The target was Class I hydrophobin 12 from Pleurotus ostreatus, possibly a single domain of it: QCNTGPVQCCDHTQQASGPTTLTGIGEVDLGDTSTLIAYGNCSPVLPVLGGPKCQGQTVCCDNTEFEGLVNVGCTNVAV

The starting binder was an antibody Fv: VH: EVQLQESGAELMKPGASVKISCKATGYTKTNSPMEWIKQRPGHSLEWIGEIVPQSGSTYYNEKVKGKVTFTADASSNTAYMQLSSLTSEDSAVYYCARPENRERYWGQGTTLTVSS VL: DIELTQSPATLSVTPGDSVSLSCRASQSVSYFLHWYQQKSHESPRLLIKYATSLASGIPSRFSGSGSGTDFTLSINSVETEDFGVYFCQQRRRSPSTFGGGTKLDIK

The predicted pose of the binder on its target:
């Protein structure tokens, strides 16, 4: 379960730090600490039976950066 | 060391299609995109778009939507760019490039000439 | 799209001169601005990454400065192998864009 908000379904996830190229967004600086990020057509996922499947990655994230385009501090979650 | 090797020069007629390849050898990061850049003679460089070889995800410059299709074969570290319905405006050198954090690598360029 | 405007378009100098090339962005690109040298019939060669960082193998006579919207590439004591065209590239926002280039010619 996700304590920080809704579970997100995103096209891309990656573990990264420092200057990083994010497909479709551009270069960003993620700082010195490696973190799992998620981006690309992110939408909240409701854990309902028979609902739409997430075709990308499902993550629980601490925060957003870069005008809300990038979720940071993420962990992969089971749907 | 990383090297990007592009396919050879192409001479094409208007209306045809062509597929240009870019093979990466040496170290590459997963999830790094392969970018494609166009340069017409006497013009600056134009970013065409990118593909993430492992996932197949693509992003295109809106200016080339419908002209260009990217594909990739992650197992061979090769990316492909297909140009369709060729016109003289497609005559250019096409570069692939990979934006590694410490170094940026460019292919040698593929010259495409479209003539009637 | 973020437009990059390079000036001057052409710069004629004698070897030994020092020069500065300008690149201005239509909106902030932070430090995600890169400089390239391109000689006739060659692929671009990275000179400066992230506005100020010298790329591997590039002579120290090259330097970069600036952030946000105004950027400068400086060449201290130009050598004959430095003649060619110089481009700036922003990678802050997709689509990435390039300036129109500055041609450095021998006088």

The site comprised target strand residues D11 to Q14, P19, T21, L22, I25 to D29 and Y39, with loop residues T23, G24 and E67. At the start, the heavy chain lay mainly against H12, T21, T23 and G24, while the light chain ran along G24 to D29 and reached P19 and E67. Numbering is sequential along each chain and follows no antibody scheme. All structures and binding outcomes here were computed, not measured. Each candidate was made from, and compared with, the baseline, the best design up to that point.

## Candidate 1

Heavy-chain N31S with light-chain F32L was predicted to weaken binding and was dropped. N31 had only grazed target Q14, whereas the F32 ring had lain across target E27, V28 and D29. Losing the ring was the likelier cause, but the candidate had no reliable pose and the edits could not be separated.

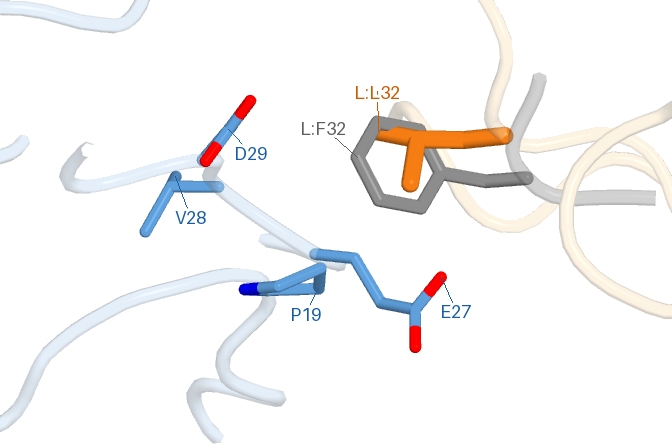
Light-chain F32L beside target P19, E27, V28 and D29, with the old side chain gray, the new one orange and target residues blue. Each close-up shows one of several predicted models, with close polar atoms joined by dashes; some don't hold up in repeat predictions, and the text doesn't count them.

## Candidate 2

With heavy-chain N31T, the modelled interface improved, giving a new baseline. Threonine brushed target Q14 much as asparagine had, and heavy-chain R104 lost its salt bridge to target E27. These contacts did not explain the gain.

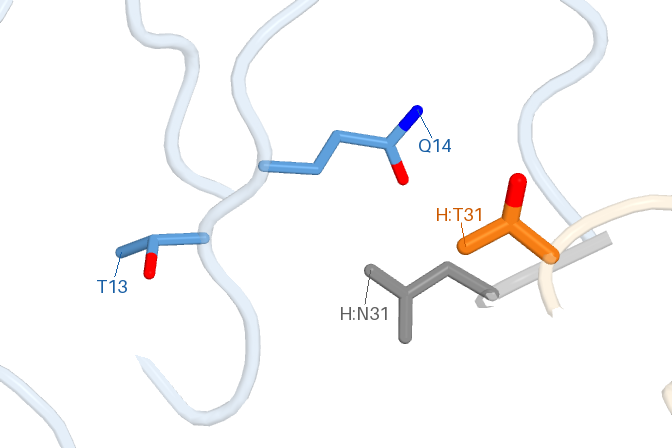
Heavy-chain N31T near target T13 and Q14.

## Candidate 3

Heavy-chain Y59N and light-chain R92L brought a large predicted loss, and neither was kept. Y59 had rested on target G24, while R92 had hydrogen-bonded to the backbone of target E27 and packed against F66. Removing the aromatic ring or the long polar side chain could each have mattered, but no dependable pose emerged.

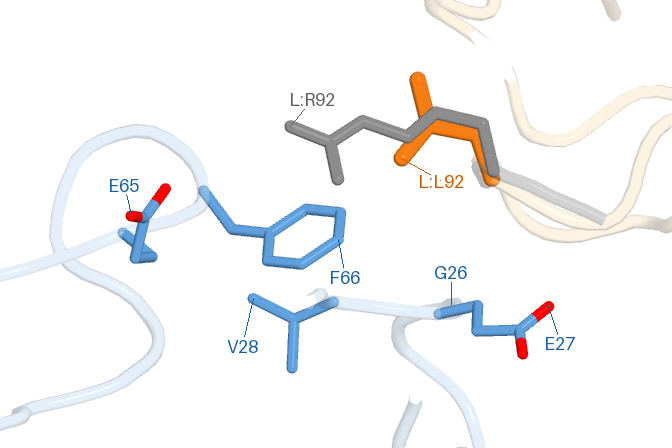
Light-chain R92L laid onto the earlier pose, with target G26, E27, V28, E65 and F66.

## Candidate 4

Combining heavy-chain P99V with light-chain Y31E made predicted binding much weaker, so the baseline stood. P99 had lightly touched target T21, and Y31 had both packed against and hydrogen-bonded to target D29. The candidate could not be placed with confidence. Glutamate beside an aspartate may have been repelled, though the proline edit could also have contributed.

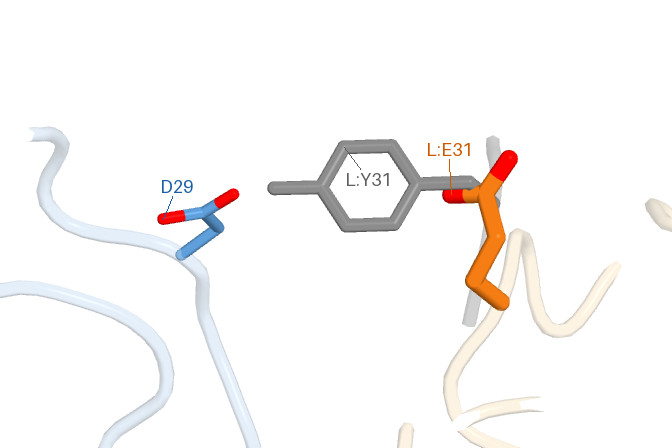
Light-chain Y31E beside target D29.

## Candidate 5

Heavy-chain E50D and R102E, together with light-chain S94Q, were predicted to strengthen binding, and all were carried forward. The shorter D50 still packed on target T23 and hydrogen-bonded to it, replacing a bond to the G24 backbone. E102 made less contact with target P19 than arginine had.

Q94 kept the backbone pairing with target I25, exchanged a further I25 bond for one to the G24 backbone, and extended its packing to T23. A closer polar fit around this loop was a plausible reason for the gain, although no edit was isolated.

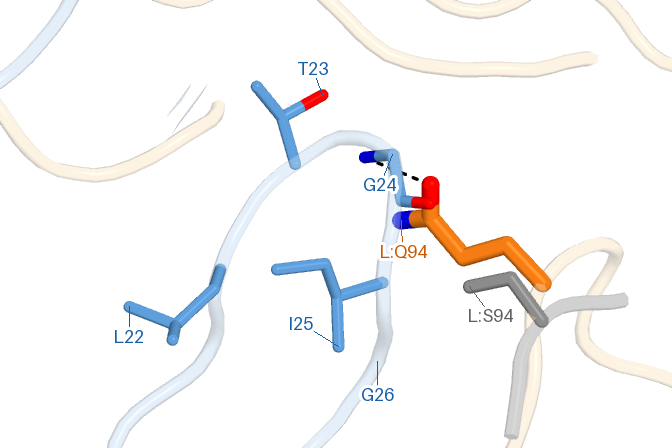
Light-chain S94Q along target L22, T23, G24, I25 and G26.

## Candidate 6

A candidate carrying heavy-chain S57G and light-chain R91H was predicted to bind better and became the baseline. Position 57 stayed at the fringe of target H12 and T23. H91 retained the packing and backbone pairing with target E27 but gave up arginine's salt bridge to it and hydrogen bond to T21.

Elsewhere in the light chain, Q94 gained packing on target G26 and Y50 lost packing on E27. The salt bridge at position 91 appeared dispensable, but the gain could not be assigned to either edit.

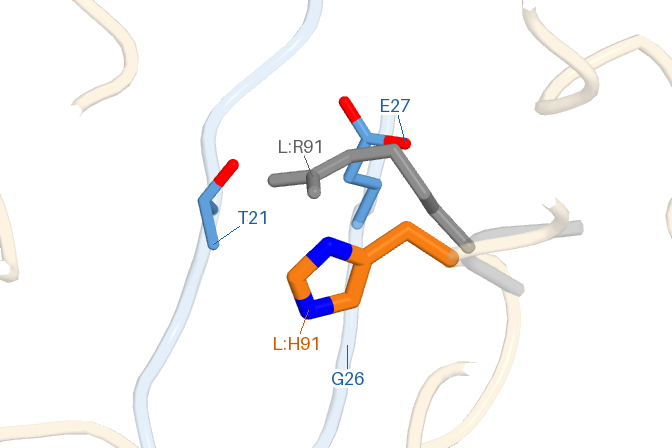
Light-chain R91H with target T21, G26 and E27.

## Candidate 7

The modelled interface deteriorated sharply with heavy-chain P33G and light-chain R93E, which were discarded. Glycine lost proline's packing on target T21. E93 only skimmed target I25 and G26, and the charge reversal removed the salt bridge to E67. Heavy-chain T31, D50 and V52 also lost packing on target Q14, T23 and H12 respectively, suggesting a wider loosening.

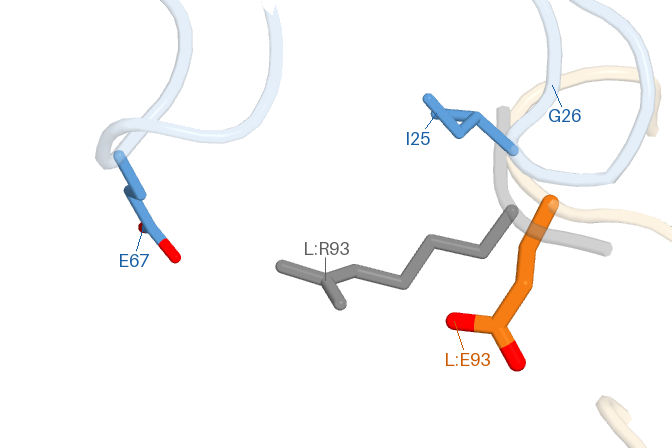
Light-chain R93E with target I25, G26 and E67.

## Candidate 8

Light-chain H91N alone caused a large predicted loss and was rejected. Histidine had packed on target E27 and paired with its backbone, while the variant had no trustworthy pose. Asparagine can make the same backbone bond, so it may have been too small to supply the packing that histidine and arginine both had.

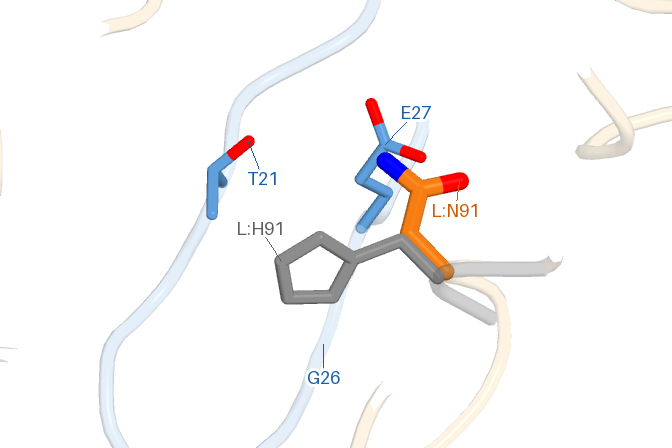
Light-chain H91N laid onto the earlier pose, with target T21, G26 and E27.

## Candidate 9

Heavy-chain P33W and G57R, plus the light-chain reversion H91R, were predicted to weaken binding greatly, leaving the baseline unchanged. No convincing pose was found. Arginine had been accommodated at position 91 earlier, so crowding seemed more likely, either from tryptophan where P33 had met target T21 or from arginine where G57 had skirted H12 and T23.

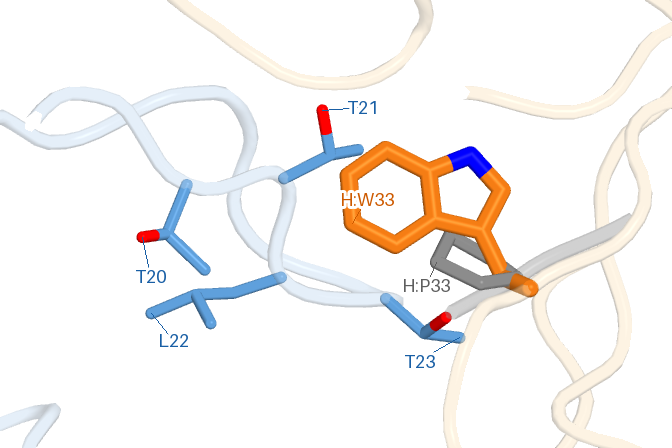
Heavy-chain P33W laid onto the earlier pose, with target T20, T21, L22 and T23.

## Candidate 10

Predicted binding was far weaker with heavy-chain V52I and R104Q and light-chain R92M, and none was retained. I52 kept valine's packing on target T23 but lost H12. R104, which bridged to target E27 in this baseline, gave way to a glutamine with no lasting contact, and M92 lost the hydrogen bond to the E27 backbone.

Heavy-chain S55 also lost its bond to target H12, and P99 its packing on T21. Removing positive charge around E27 may have hurt, though the losses were widespread.

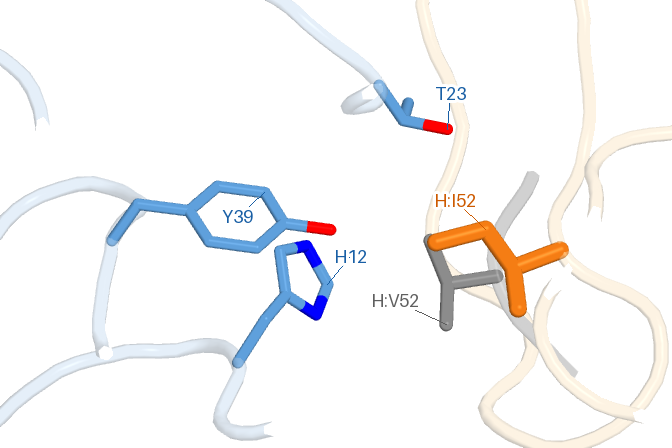
Heavy-chain V52I with target H12, T23 and Y39.

## Candidate 11

Light-chain F32L, this time alone, was predicted to bind much worse and was set aside. Leucine still packed on target E27 but no longer on V28 or D29. The flat aromatic ring apparently covered a length of strand that a branched side chain could not.

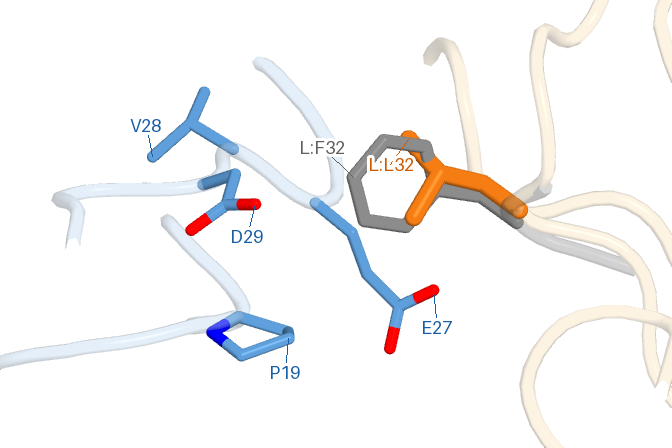
Light-chain F32L with target P19, E27, V28 and D29.

## Candidate 12

Heavy-chain P99R produced a steep predicted loss, and proline stayed. P99 had packed against target T21, whereas the variant's placement was uncertain. Together with the earlier candidate containing valine, this suggested that the position relied on proline's compact ring or its restraint of the CDR-H3 backbone.

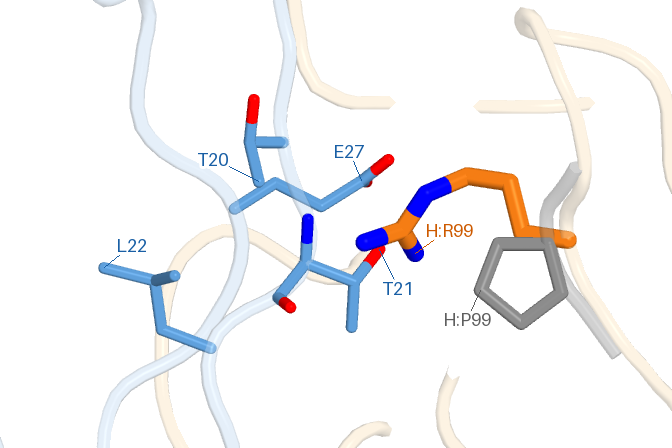
Heavy-chain P99R laid onto the earlier pose, with target T20, T21, L22 and E27.

## Candidate 13

After light-chain Y50Q, the modelled interface deteriorated, so tyrosine remained. Glutamine preserved the hydrogen bond to target E27 but lost the packing on P19, while another bond to E27 shifted from light-chain H34 to H91. The loss probably reflected the missing aromatic contact with proline.

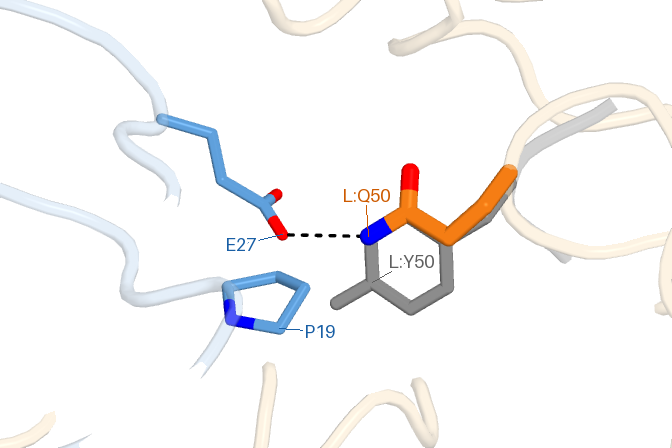
Light-chain Y50Q with target P19 and E27.

## Candidate 14

Light-chain H34K was predicted to weaken binding severely and was not adopted. Histidine had hydrogen-bonded to target E27, and the lysine variant yielded no reliable pose. Although its charge complemented glutamate, lysine may have been too long or flexible for that space.

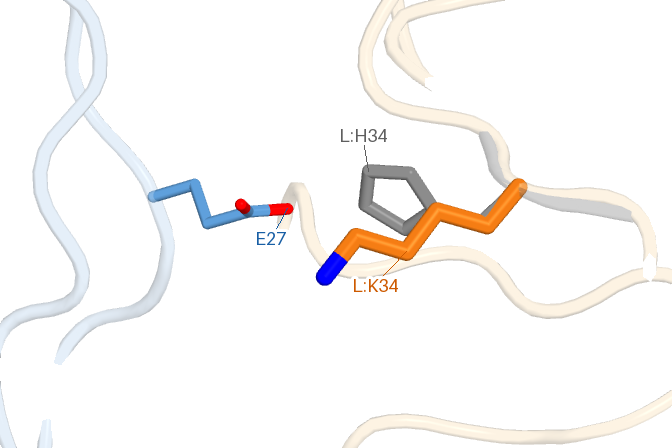
Light-chain H34K laid onto the earlier pose, beside target E27.

## Candidate 15

With heavy-chain T58D and light-chain Y31T and F32A, predicted binding was much weaker, and the baseline held. Position 58 remained marginal to target T23. T31 lost tyrosine's hydrogen bond and packing with target D29, and A32 only grazed E27, losing V28 and D29. Heavy-chain V52 also came away from target H12 and T23. Losing both rings was the likely cause, consistent with F32L alone.

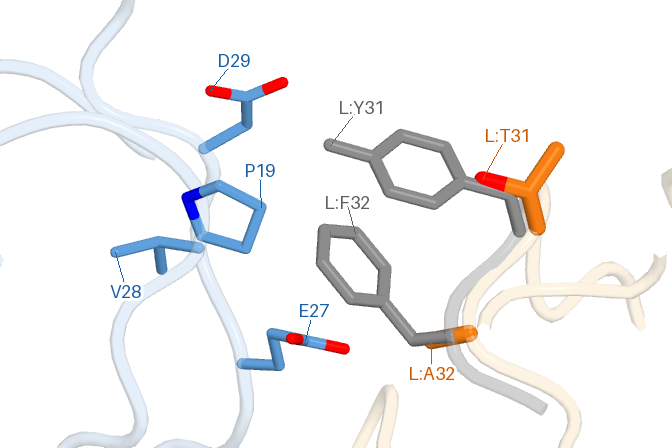
Light-chain F32A and Y31T with target P19, E27, V28 and D29.

## Final design

The best design overall was candidate 6: VH: EVQLQESGAELMKPGASVKISCKATGYTKTTSPMEWIKQRPGHSLEWIGDIVPQSGGTYYNEKVKGKVTFTADASSNTAYMQLSSLTSEDSAVYYCARPENEERYWGQGTTLTVSS VL: DIELTQSPATLSVTPGDSVSLSCRASQSVSYFLHWYQQKSHESPRLLIKYATSLASGIPSRFSGSGSGTDFTLSINSVETEDFGVYFCQQHRRQPSTFGGGTKLDIK

It carried heavy-chain N31T, E50D, S57G and R102E and light-chain R91H and S94Q. It was predicted to bind far better than the start, with moderate confidence in the modelled interface.

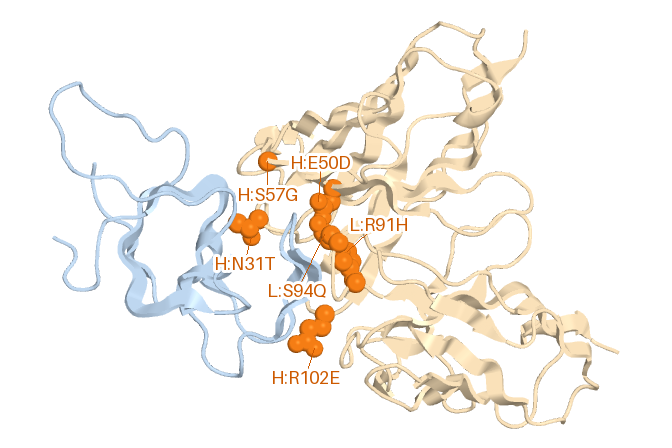
The final complex, with the target pale blue, the binder pale orange and side chains that differ from the start as orange spheres.

## What the target wanted

The predictions favored a close fit around target E27, with light-chain H34 and Y50 hydrogen-bonding to it, H91 and R92 engaging its backbone, and heavy-chain R104 supplying a salt bridge. They also favored aromatic rings at light-chain F32, across target E27 to D29, and Y50, against P19. Single edits supported keeping light-chain F32, H34, Y50 and H91, along with heavy-chain P99 against target T21 and T31 by Q14.

Less certainly, because they were edited only in combination, the predictions favored light-chain Y31 at target D29, positive R93 at E67 and polar Q94 along T23 to G26. The same held for compact heavy-chain P33, D50 and V52 around target T21 and T23, and aromatic Y59 on G24.

The modelled results argued against trimming the aromatic side chains, shrinking light-chain H91, replacing the heavy-chain prolines, or placing acids opposite target D29 and E67. Positive charge alone did not suffice near E27, where shape seemed to matter as much.